# A nanobody against arsenate reductase

The starting design was a 118-residue nanobody (VHH), placed against a glutaredoxin-dependent arsenate reductase from Pseudomonadota.

Target sequence: MITYTLYHNPRCSKSRQTLSLLEQHGITPNIVLYLKTPPSPAILASCLTALGLSPRALLRTQEEAYTTLNLASEQCTDAQLLQAMSDNPALIERPIVMKQTADSCQAILGRPPENVLQLLSQ

Starting nanobody: QVQLVEYGGGSVQAGGYLRLSCVASGSISFIDTAGWYRQAPGKERELVASITYLGITNYADSVKGRFTISRDNAKNTVYLQMNSLKPEDTAVYYCAADIYDDDDVEYWGQGTQVTVSS

Computed backbone of the complex, before any changes:
């Protein structure tokens, strides 16, 4: 069984276009409105593992919270960055698409949305 | 409004290299996500490589290991280094990008021809 999860911001065109591409390919993903239901640090860590990215790669550095919380500091640990994203979900880069199979978990950022097509080639 | 202009196209023999650049002008905001696309005659346009503002890259399988996308944010410029070129890389190459906080608008260049002869 293959399931797709989309961490979605409906106000983001890249997020909407990514959803549209998934639907065009017959996929109805589980939608997580992450700004309203922020993922926990543990969920974020799982996403980053599947993406193959460090926490800093997922941070939107132009957001007010990035500056206010001094997240540019090299003293911030990965755990602190994950907690900051969970507490301030606007910091999270989007959209994230997770593909789960019986044997694996893969992910990609839909930026640009066409990147999601890499998940659809089995 | 942002304008994108591609440079660096041309003709090379198989095994050669080219470096494309995409220069953005006309905006005080910065390029957020950028990509290089290509379209060969009679084929659909395909995404070749992409890069986020923070430098996260993705590549089409057909170019992975041969092409490298990079960016210089101070110059509003995105690059595509194309090594080990093959005749099947022959296409018009387009740069496309969006601007931070103007997520609903995607800008495209006019394209630059790349021709790889055997």
């Amino acid at each position: 069984m293959i399931t797709y999860t989309l961490y979605h911001n409906p106000r983001c065109s890249k997020s909407r276009q990514t959803l549209s591409l998934l639907e065009q390919h017959g996929i109805t993903p589980n939608i997580v409105l992450y700004l309203k239901t922020p993922p926990s640090p543990a969920i974020l860590a799982s996403c980053l593992t599947a993406l193959g990215l460090s926490p800093r790669a997922l941070l939107r550095t132009q957001e007010e919270a990035y500056t206010t919380l001094n997240l540019a500091s090299e003293q911030c640990t990965d755990a602190q960055l994950l907690q900051a994203m969970s507490d301030n979900p606007a910091l999270i880069e989007r959209p994230i698409v997770m593909k789960q199979t019986a044997d694996s978990c893969q992910a990609i950022l839909g930026r640009p949305p066409e990147n999601v097509l890499q998940l659809l080639s089995q | 409004q942002v304008q994108l202009v591609e440079y660096g196209g041309g003709s090379v023999q198989a095994g050669g290299y080219l470096r494309l650049s995409c220069v953005a002008s006309g905006s005080i905001s910065f390029i957020d996500t950028a990509g290089w696309y290509r379209q060969a005659p009679g084929k659909e346009r395909e995404l070749v490589a992409s890069i986020t503002y923070l430098g996260i890259t993705n590549y089409a399988d057909s170019v992975k290991g041969r092409f490298t996308i990079s960016r210089d944010n101070a110059k509003n410029t995105v690059y595509l280094q194309m090594n080990s070129l093959k005749p099947e890389d022959t296409a018009v190459y387009y740069c496309a990008a969006d601007i931070y906080d103007d997520d609903d608008v995607e800008y495209w260049g006019q394209g630059t021809q790349v021709t790889v002869s055997s």

Residues are numbered sequentially along each chain, without an antibody numbering scheme. All structures and binding outcomes here were computed, and none was checked by experiment.

The binder's CDR3 faced a basic patch on the target: D98 formed salt bridges with K14 and R111, D103 with R111 and D104 with R16, while Y100 reached R60, Q62 and E63. In CDR1, F30 lay on the target's Q62, and D32 and T33 met its R111. CDR2 covered the target's L53, A57 and T61 and extended to N115 and Q118. The binder's framework residues Y37 and L47 rested around the target's P112, E114 and N115.

Each step mutated the baseline, the best design up to that point, and was compared with it.

## The CDR3 aspartates and CDR2

Step 1 was D103G+D104E. Besides their salt bridges to the target's R111 and R16, the aspartates had supplied a hydrogen bond from the backbone of D103 to the target's S13. The pair was predicted to impair binding severely. No reliable pose emerged, so new contacts could not be read. Removing one charge and extending the other may have spoiled the fit to the basic patch.

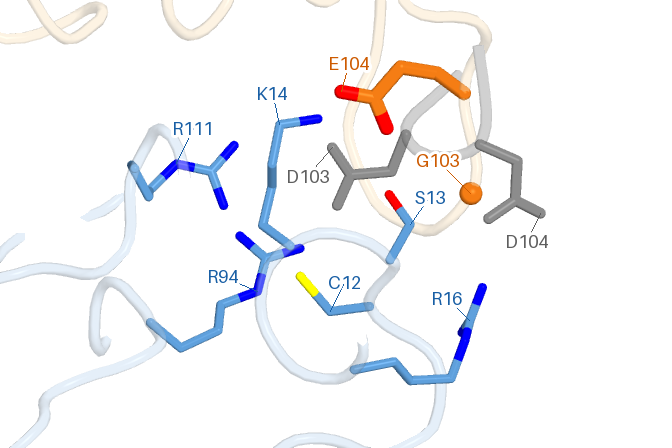
D103G+D104E laid onto the earlier design's pose, with old side chains in gray, new ones in orange and target residues, including S13, R16 and R111, in blue. Only one of the repeated predictions is pictured each time, with dashes for its possible hydrogen bonds; the text counts only contacts that most of the models share.

Step 2, I56T, replaced a CDR2 isoleucine that lay against the target's L53 and A57. A large loss of binding was predicted, and the complex could not be placed with confidence. Threonine keeps the branched shape but adds a hydroxyl, which probably suited these nonpolar neighbors poorly.

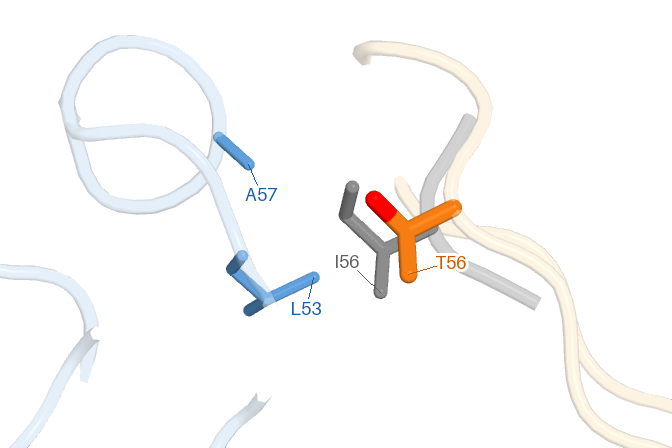
I56T beside the target's L53 and A57.

Step 3 combined Y53T+D104Q. The binder's Y53 had only grazed the target's T61 and Q62, whereas D104 paired with R16. This combination was predicted to impair binding greatly, and its pose was uncertain. Glutamine cannot form the salt bridge, but losing the tyrosine could also have mattered.

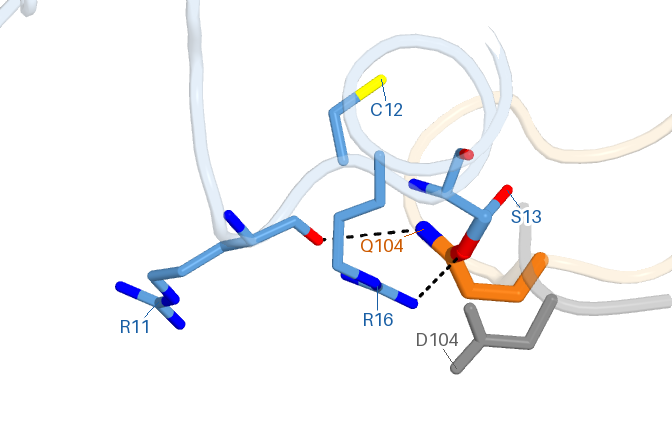
D104Q with the target's R11, C12, S13 and R16.

## Where CDR1 and CDR2 met the target's loops

In step 4, T33V+L54N, the old threonine had hydrogen-bonded to the target's R111 and packed against R111 and P112, and the leucine had rested on A57 and T61. Together the mutations were predicted to improve binding greatly, and the variant became the baseline. V33 kept the packing, N54 hydrogen-bonded to the backbone of the target's L59, and the binder's D98 lost its bridge to R111. Valine plausibly suited the proline ring and the arginine's carbon chain, while the amide satisfied an exposed backbone group. Their separate shares were unknown.

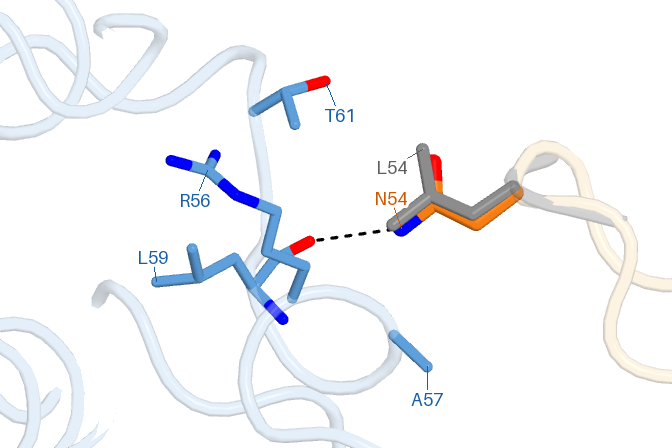
L54N near the target's R56, A57, L59 and T61.

Step 5, V33T+N54D, changed the same positions, where valine lay on the target's R111 and P112 and asparagine bonded to the L59 backbone. Predicted binding fell sharply, with no dependable pose. Aspartate lacks asparagine's side-chain hydrogen-bond donor, and threonine returned a hydroxyl to a packing site, so either could have been responsible.

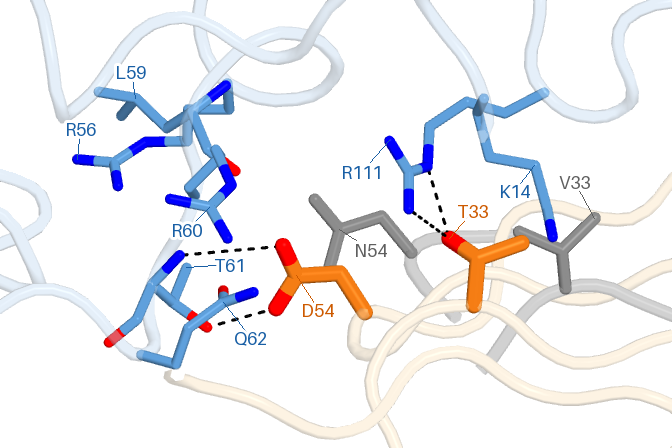
V33T+N54D among target residues including K14, L59, T61 and R111.

## CDR2 along the target's C-terminal region

Step 6 was N58T. In this baseline the binder's N58 touched the target's N115 and hydrogen-bonded to Q118. The mutation was predicted to impair binding. T58 bonded to N115 instead, and the binder's Y53 settled on Q62, but L47 left the target's E114 and N115, and S50 lost its bond to N115. The shorter, branched side chain seemed to disturb the neighboring contacts along this helix.

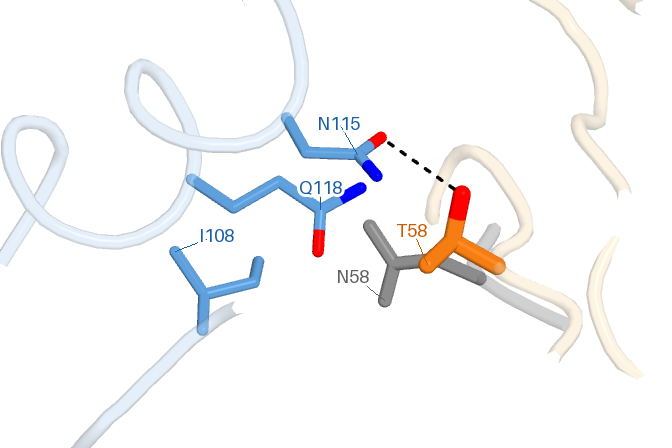
N58T with the target's I108, N115 and Q118.

Step 7, I56R, returned to the isoleucine on the target's L53 and A57. It was predicted to impair binding heavily and gave no trustworthy pose. A long, charged side chain was probably hard to accommodate on this small hydrophobic patch.

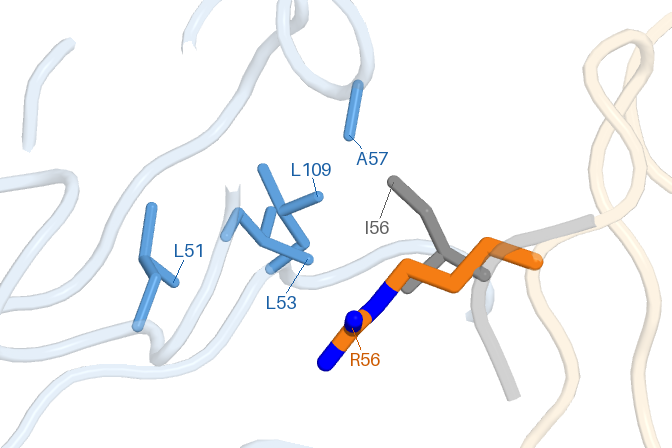
I56R near the target's L51, L53, A57 and L109.

## CDR3 and the neighboring loops

Step 8 paired F30K+D104Y, replacing the binder's ring on the target's Q62 and its acid opposite R16. The prediction was for weaker binding. K30 scarcely reached Q62, Y104 only brushed the target's R11 and S13, and the binder's D103 lost hydrogen bonds to S13. A loosened CDR3 was a plausible cause, although the lysine's effect was not separated.

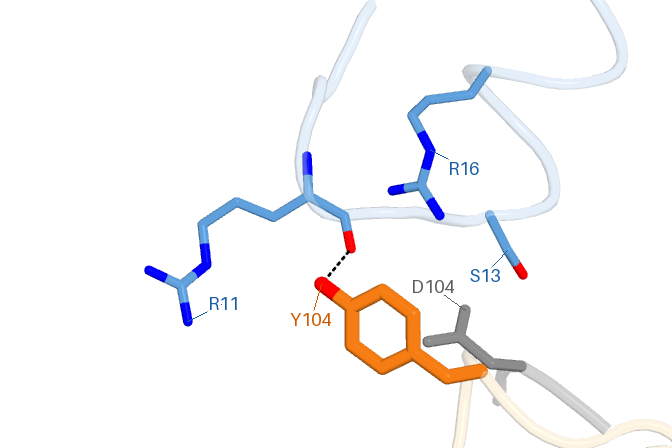
D104Y beside the target's R11, S13 and R16.

Step 9 was F30N+D103G. F30 lay on the target's Q62, while D103 in this baseline hydrogen-bonded to S13 through both backbone and side chain and formed a salt bridge with K14. The pair was predicted to impair binding. Neither replacement kept a stable contact. An aspartate is well suited to the start of a helix, where the target's S13 and K14 sit, so its removal may explain part of the loss.

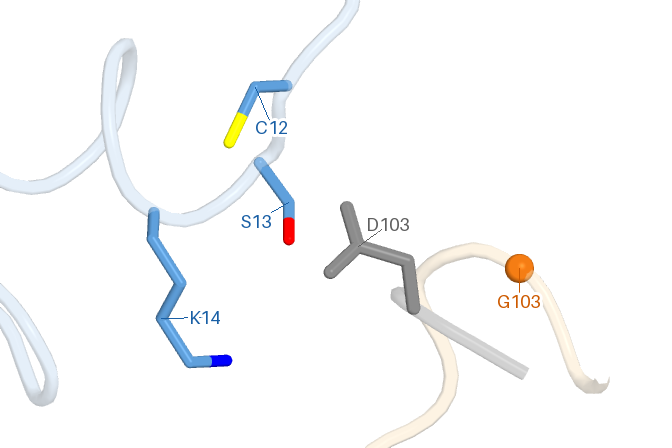
D103G with the target's C12, S13 and K14.

Step 10, I56F+D103F, put aromatic rings in place of the isoleucine on the target's L53 and A57 and the aspartate on S13 and K14. Binding was predicted to suffer badly. F56 packed against the target's L53 and L109, F103 found no lasting partner, and the binder's V33 came away from P112. Extra bulk may have shifted the binder, and the polar contacts of D103 disappeared at the same time.

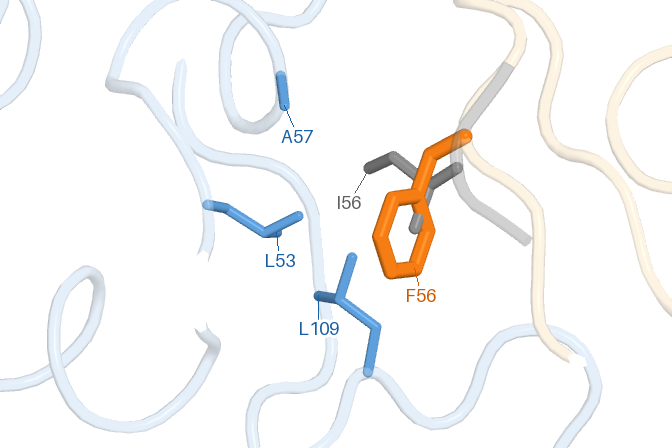
I56F against the target's L53, A57 and L109.

In step 11, T52Q+D104Q, the binder's T52 had made only glancing contact with the target's R111, and D104 had bridged to R16. These mutations were predicted to impair binding. Q52 packed against R111 and bonded to its backbone, and V33 gained contact with the target's K14, but Q104 merely skimmed R11 and R16. The binder's N54 also lost its bond to the L59 backbone, and I56 left A57. The new contacts apparently did not make up for those lost.

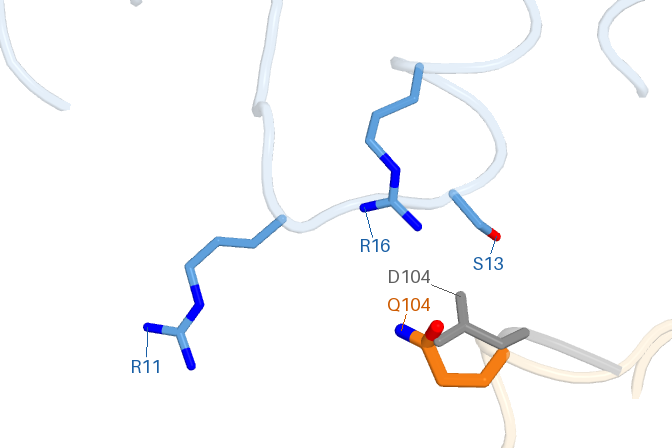
D104Q near the target's R11, S13 and R16.

## The CDR2 face

Step 12, S50G, removed a serine that touched the target's P112 and hydrogen-bonded to N115. It was predicted to improve binding and was carried forward. G50 hardly touched P112, while the binder's V33 gained packing against the target's K14. The extra room may have let the surfaces settle together, though the contacts did not fully explain the gain.

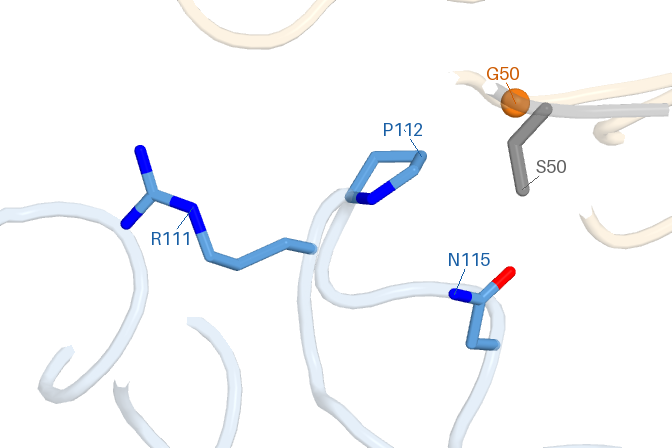
S50G with the target's R111, P112 and N115.

Step 13 was I56V, taking one carbon from the side chain on the target's L53 and A57. Predicted binding improved, making this the new baseline. V56 kept the contact with L53, and the binder's N54 gained a hydrogen bond to the backbone of the target's R56, although D32 now lay near the like-charged target residue E93. Valine probably preserved the nonpolar contact while letting the loop sit closer, consistent with the poor predictions for polar or larger replacements.

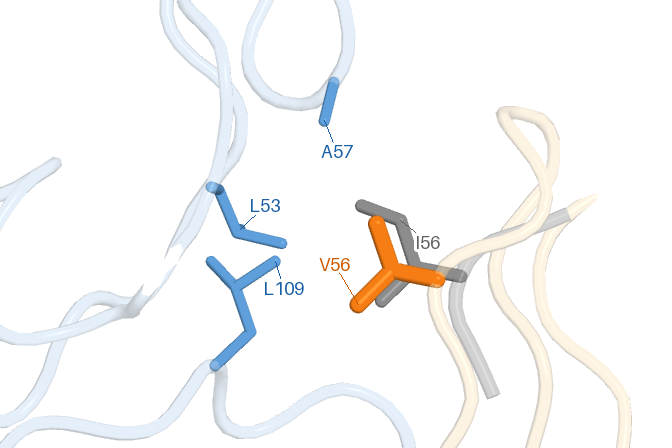
I56V beside the target's L53, A57 and L109.

## Around the target's Q62 and R111

Step 14, F30E, exchanged the ring on the target's Q62 for an acid. Predicted binding was essentially unchanged, and the baseline kept F30. E30 had little contact with Q62, suggesting that this packing contributed little. That pointed toward the CDR3 mutations as the costly ones in steps 8 and 9, without proving it.

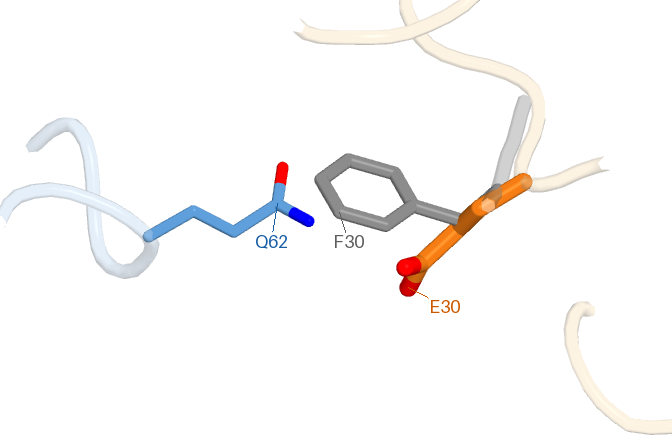
F30E next to the target's Q62.

Step 15 was V33S, at a valine now packed against the target's K14, R111 and P112. It was predicted to impair binding drastically. S33 hydrogen-bonded to R111 but gave up the packing. The binder's D32 gained contacts with R60 and Q62, and its Y53 with Q62, while its Y59 lost a backbone bond to Q118. Nonpolar bulk appeared to be worth more here than a hydroxyl, in keeping with the valine–threonine comparisons.

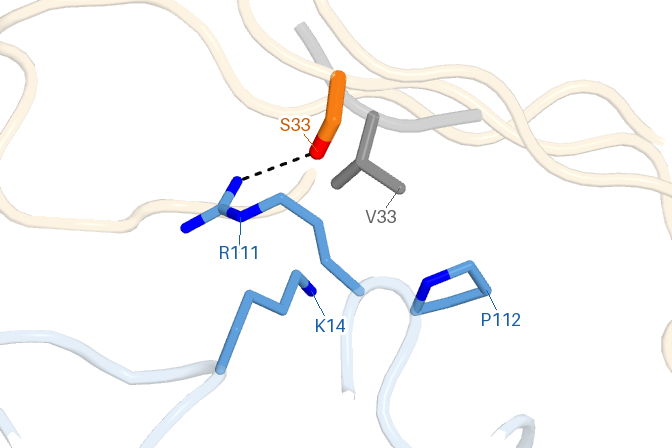
V33S with the target's K14, R111 and P112.

In step 16, Y100W enlarged a CDR3 ring that lay on the target's Q62. The prediction showed no real change in binding, so the tyrosine stayed. W100 covered R60 as well as Q62, suggesting that there was room for a larger ring but little benefit from it.

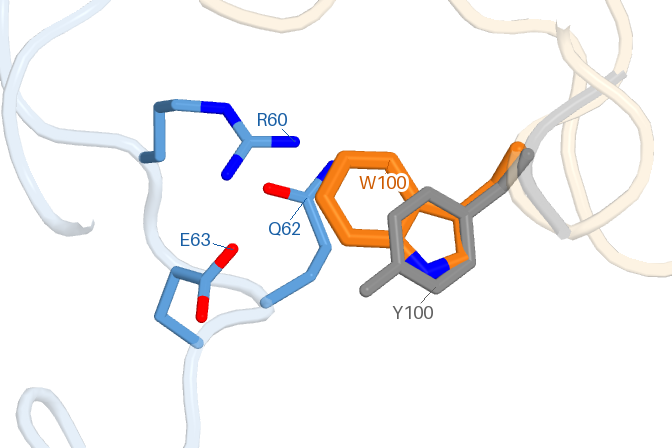
Y100W near the target's R60, Q62 and E63.

Step 17, D32G, removed an aspartate that formed a salt bridge with the target's R111 while sitting close to its E93. A steep drop in binding was predicted. G32 made no steady contact. The binder's D98 took up a bridge to R111 and Y100 bonded to T61 and the Q62 backbone, but D104 lost R16. The original bridge probably outweighed any repulsion from E93, and glycine may also have loosened CDR1.

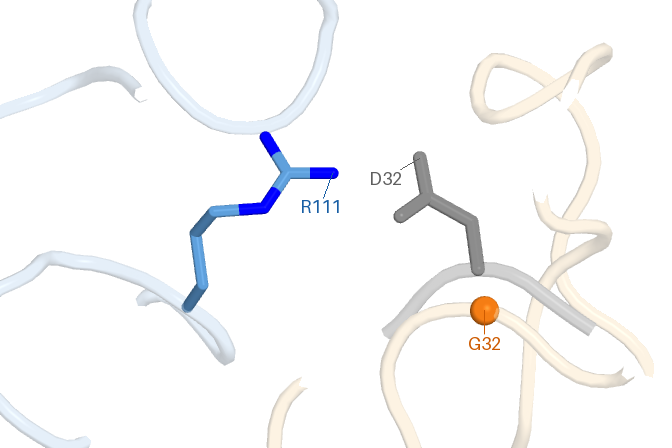
D32G beside the target's R111.

Step 18, T52D, changed the threonine that lightly touched the target's R111. It was predicted to impair binding strongly. D52 ended up near the target's E93 with no salt bridge to R111, and the binder's N54 lost its bond to the R56 backbone. Uncompensated repulsion between acids was the likely cause.

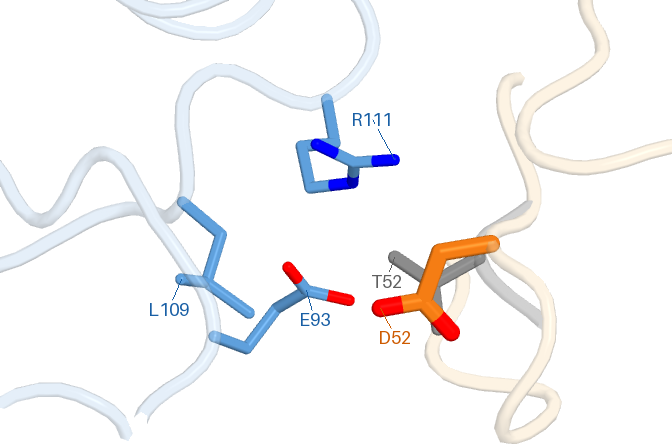
T52D among the target's E93, L109 and R111.

## The resulting interface

The best design was the baseline from step 13, carrying T33V+S50G+L54N+I56V. It had a confidently modelled interface and was predicted to bind far better than the start.

Final nanobody: QVQLVEYGGGSVQAGGYLRLSCVASGSISFIDVAGWYRQAPGKERELVAGITYNGVTNYADSVKGRFTISRDNAKNTVYLQMNSLKPEDTAVYYCAADIYDDDDVEYWGQGTQVTVSS

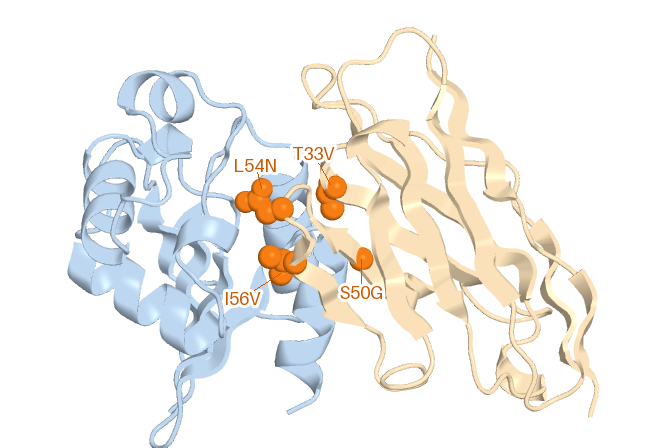
The whole final complex, with the target in pale blue, the binder in pale orange and the side chains that differ from the start as orange spheres.

## What the target wanted from a binder

The predictions favored compact nonpolar side chains at binder positions 33 and 56: valine against the target's K14, R111 and P112, and valine against its L53. Glycine was preferred to serine at 50, and asparagine to threonine at 58. The binder's N54 bonded to the backbone of the target's R56, A57 and L59, though it was never tested alone. Binder residues Y37, L47 and Y59 held the helix bearing E114, N115 and Q118 but were not varied.

The predictions also favored acids with basic or hydrogen-bonding partners: the binder's D32 opposite R111, D103 at S13 and D104 opposite R16. Only D32 was changed in isolation, and D98, which paired with the target's K14, was never mutated. Binder positions 30 and 100, near the target's Q62, tolerated glutamate and tryptophan respectively.

The changes to avoid, on these predictions, were serine at binder position 33, polar or bulky residues at 56, removal of the paired aspartates, and an acid at 52 facing the target's E93.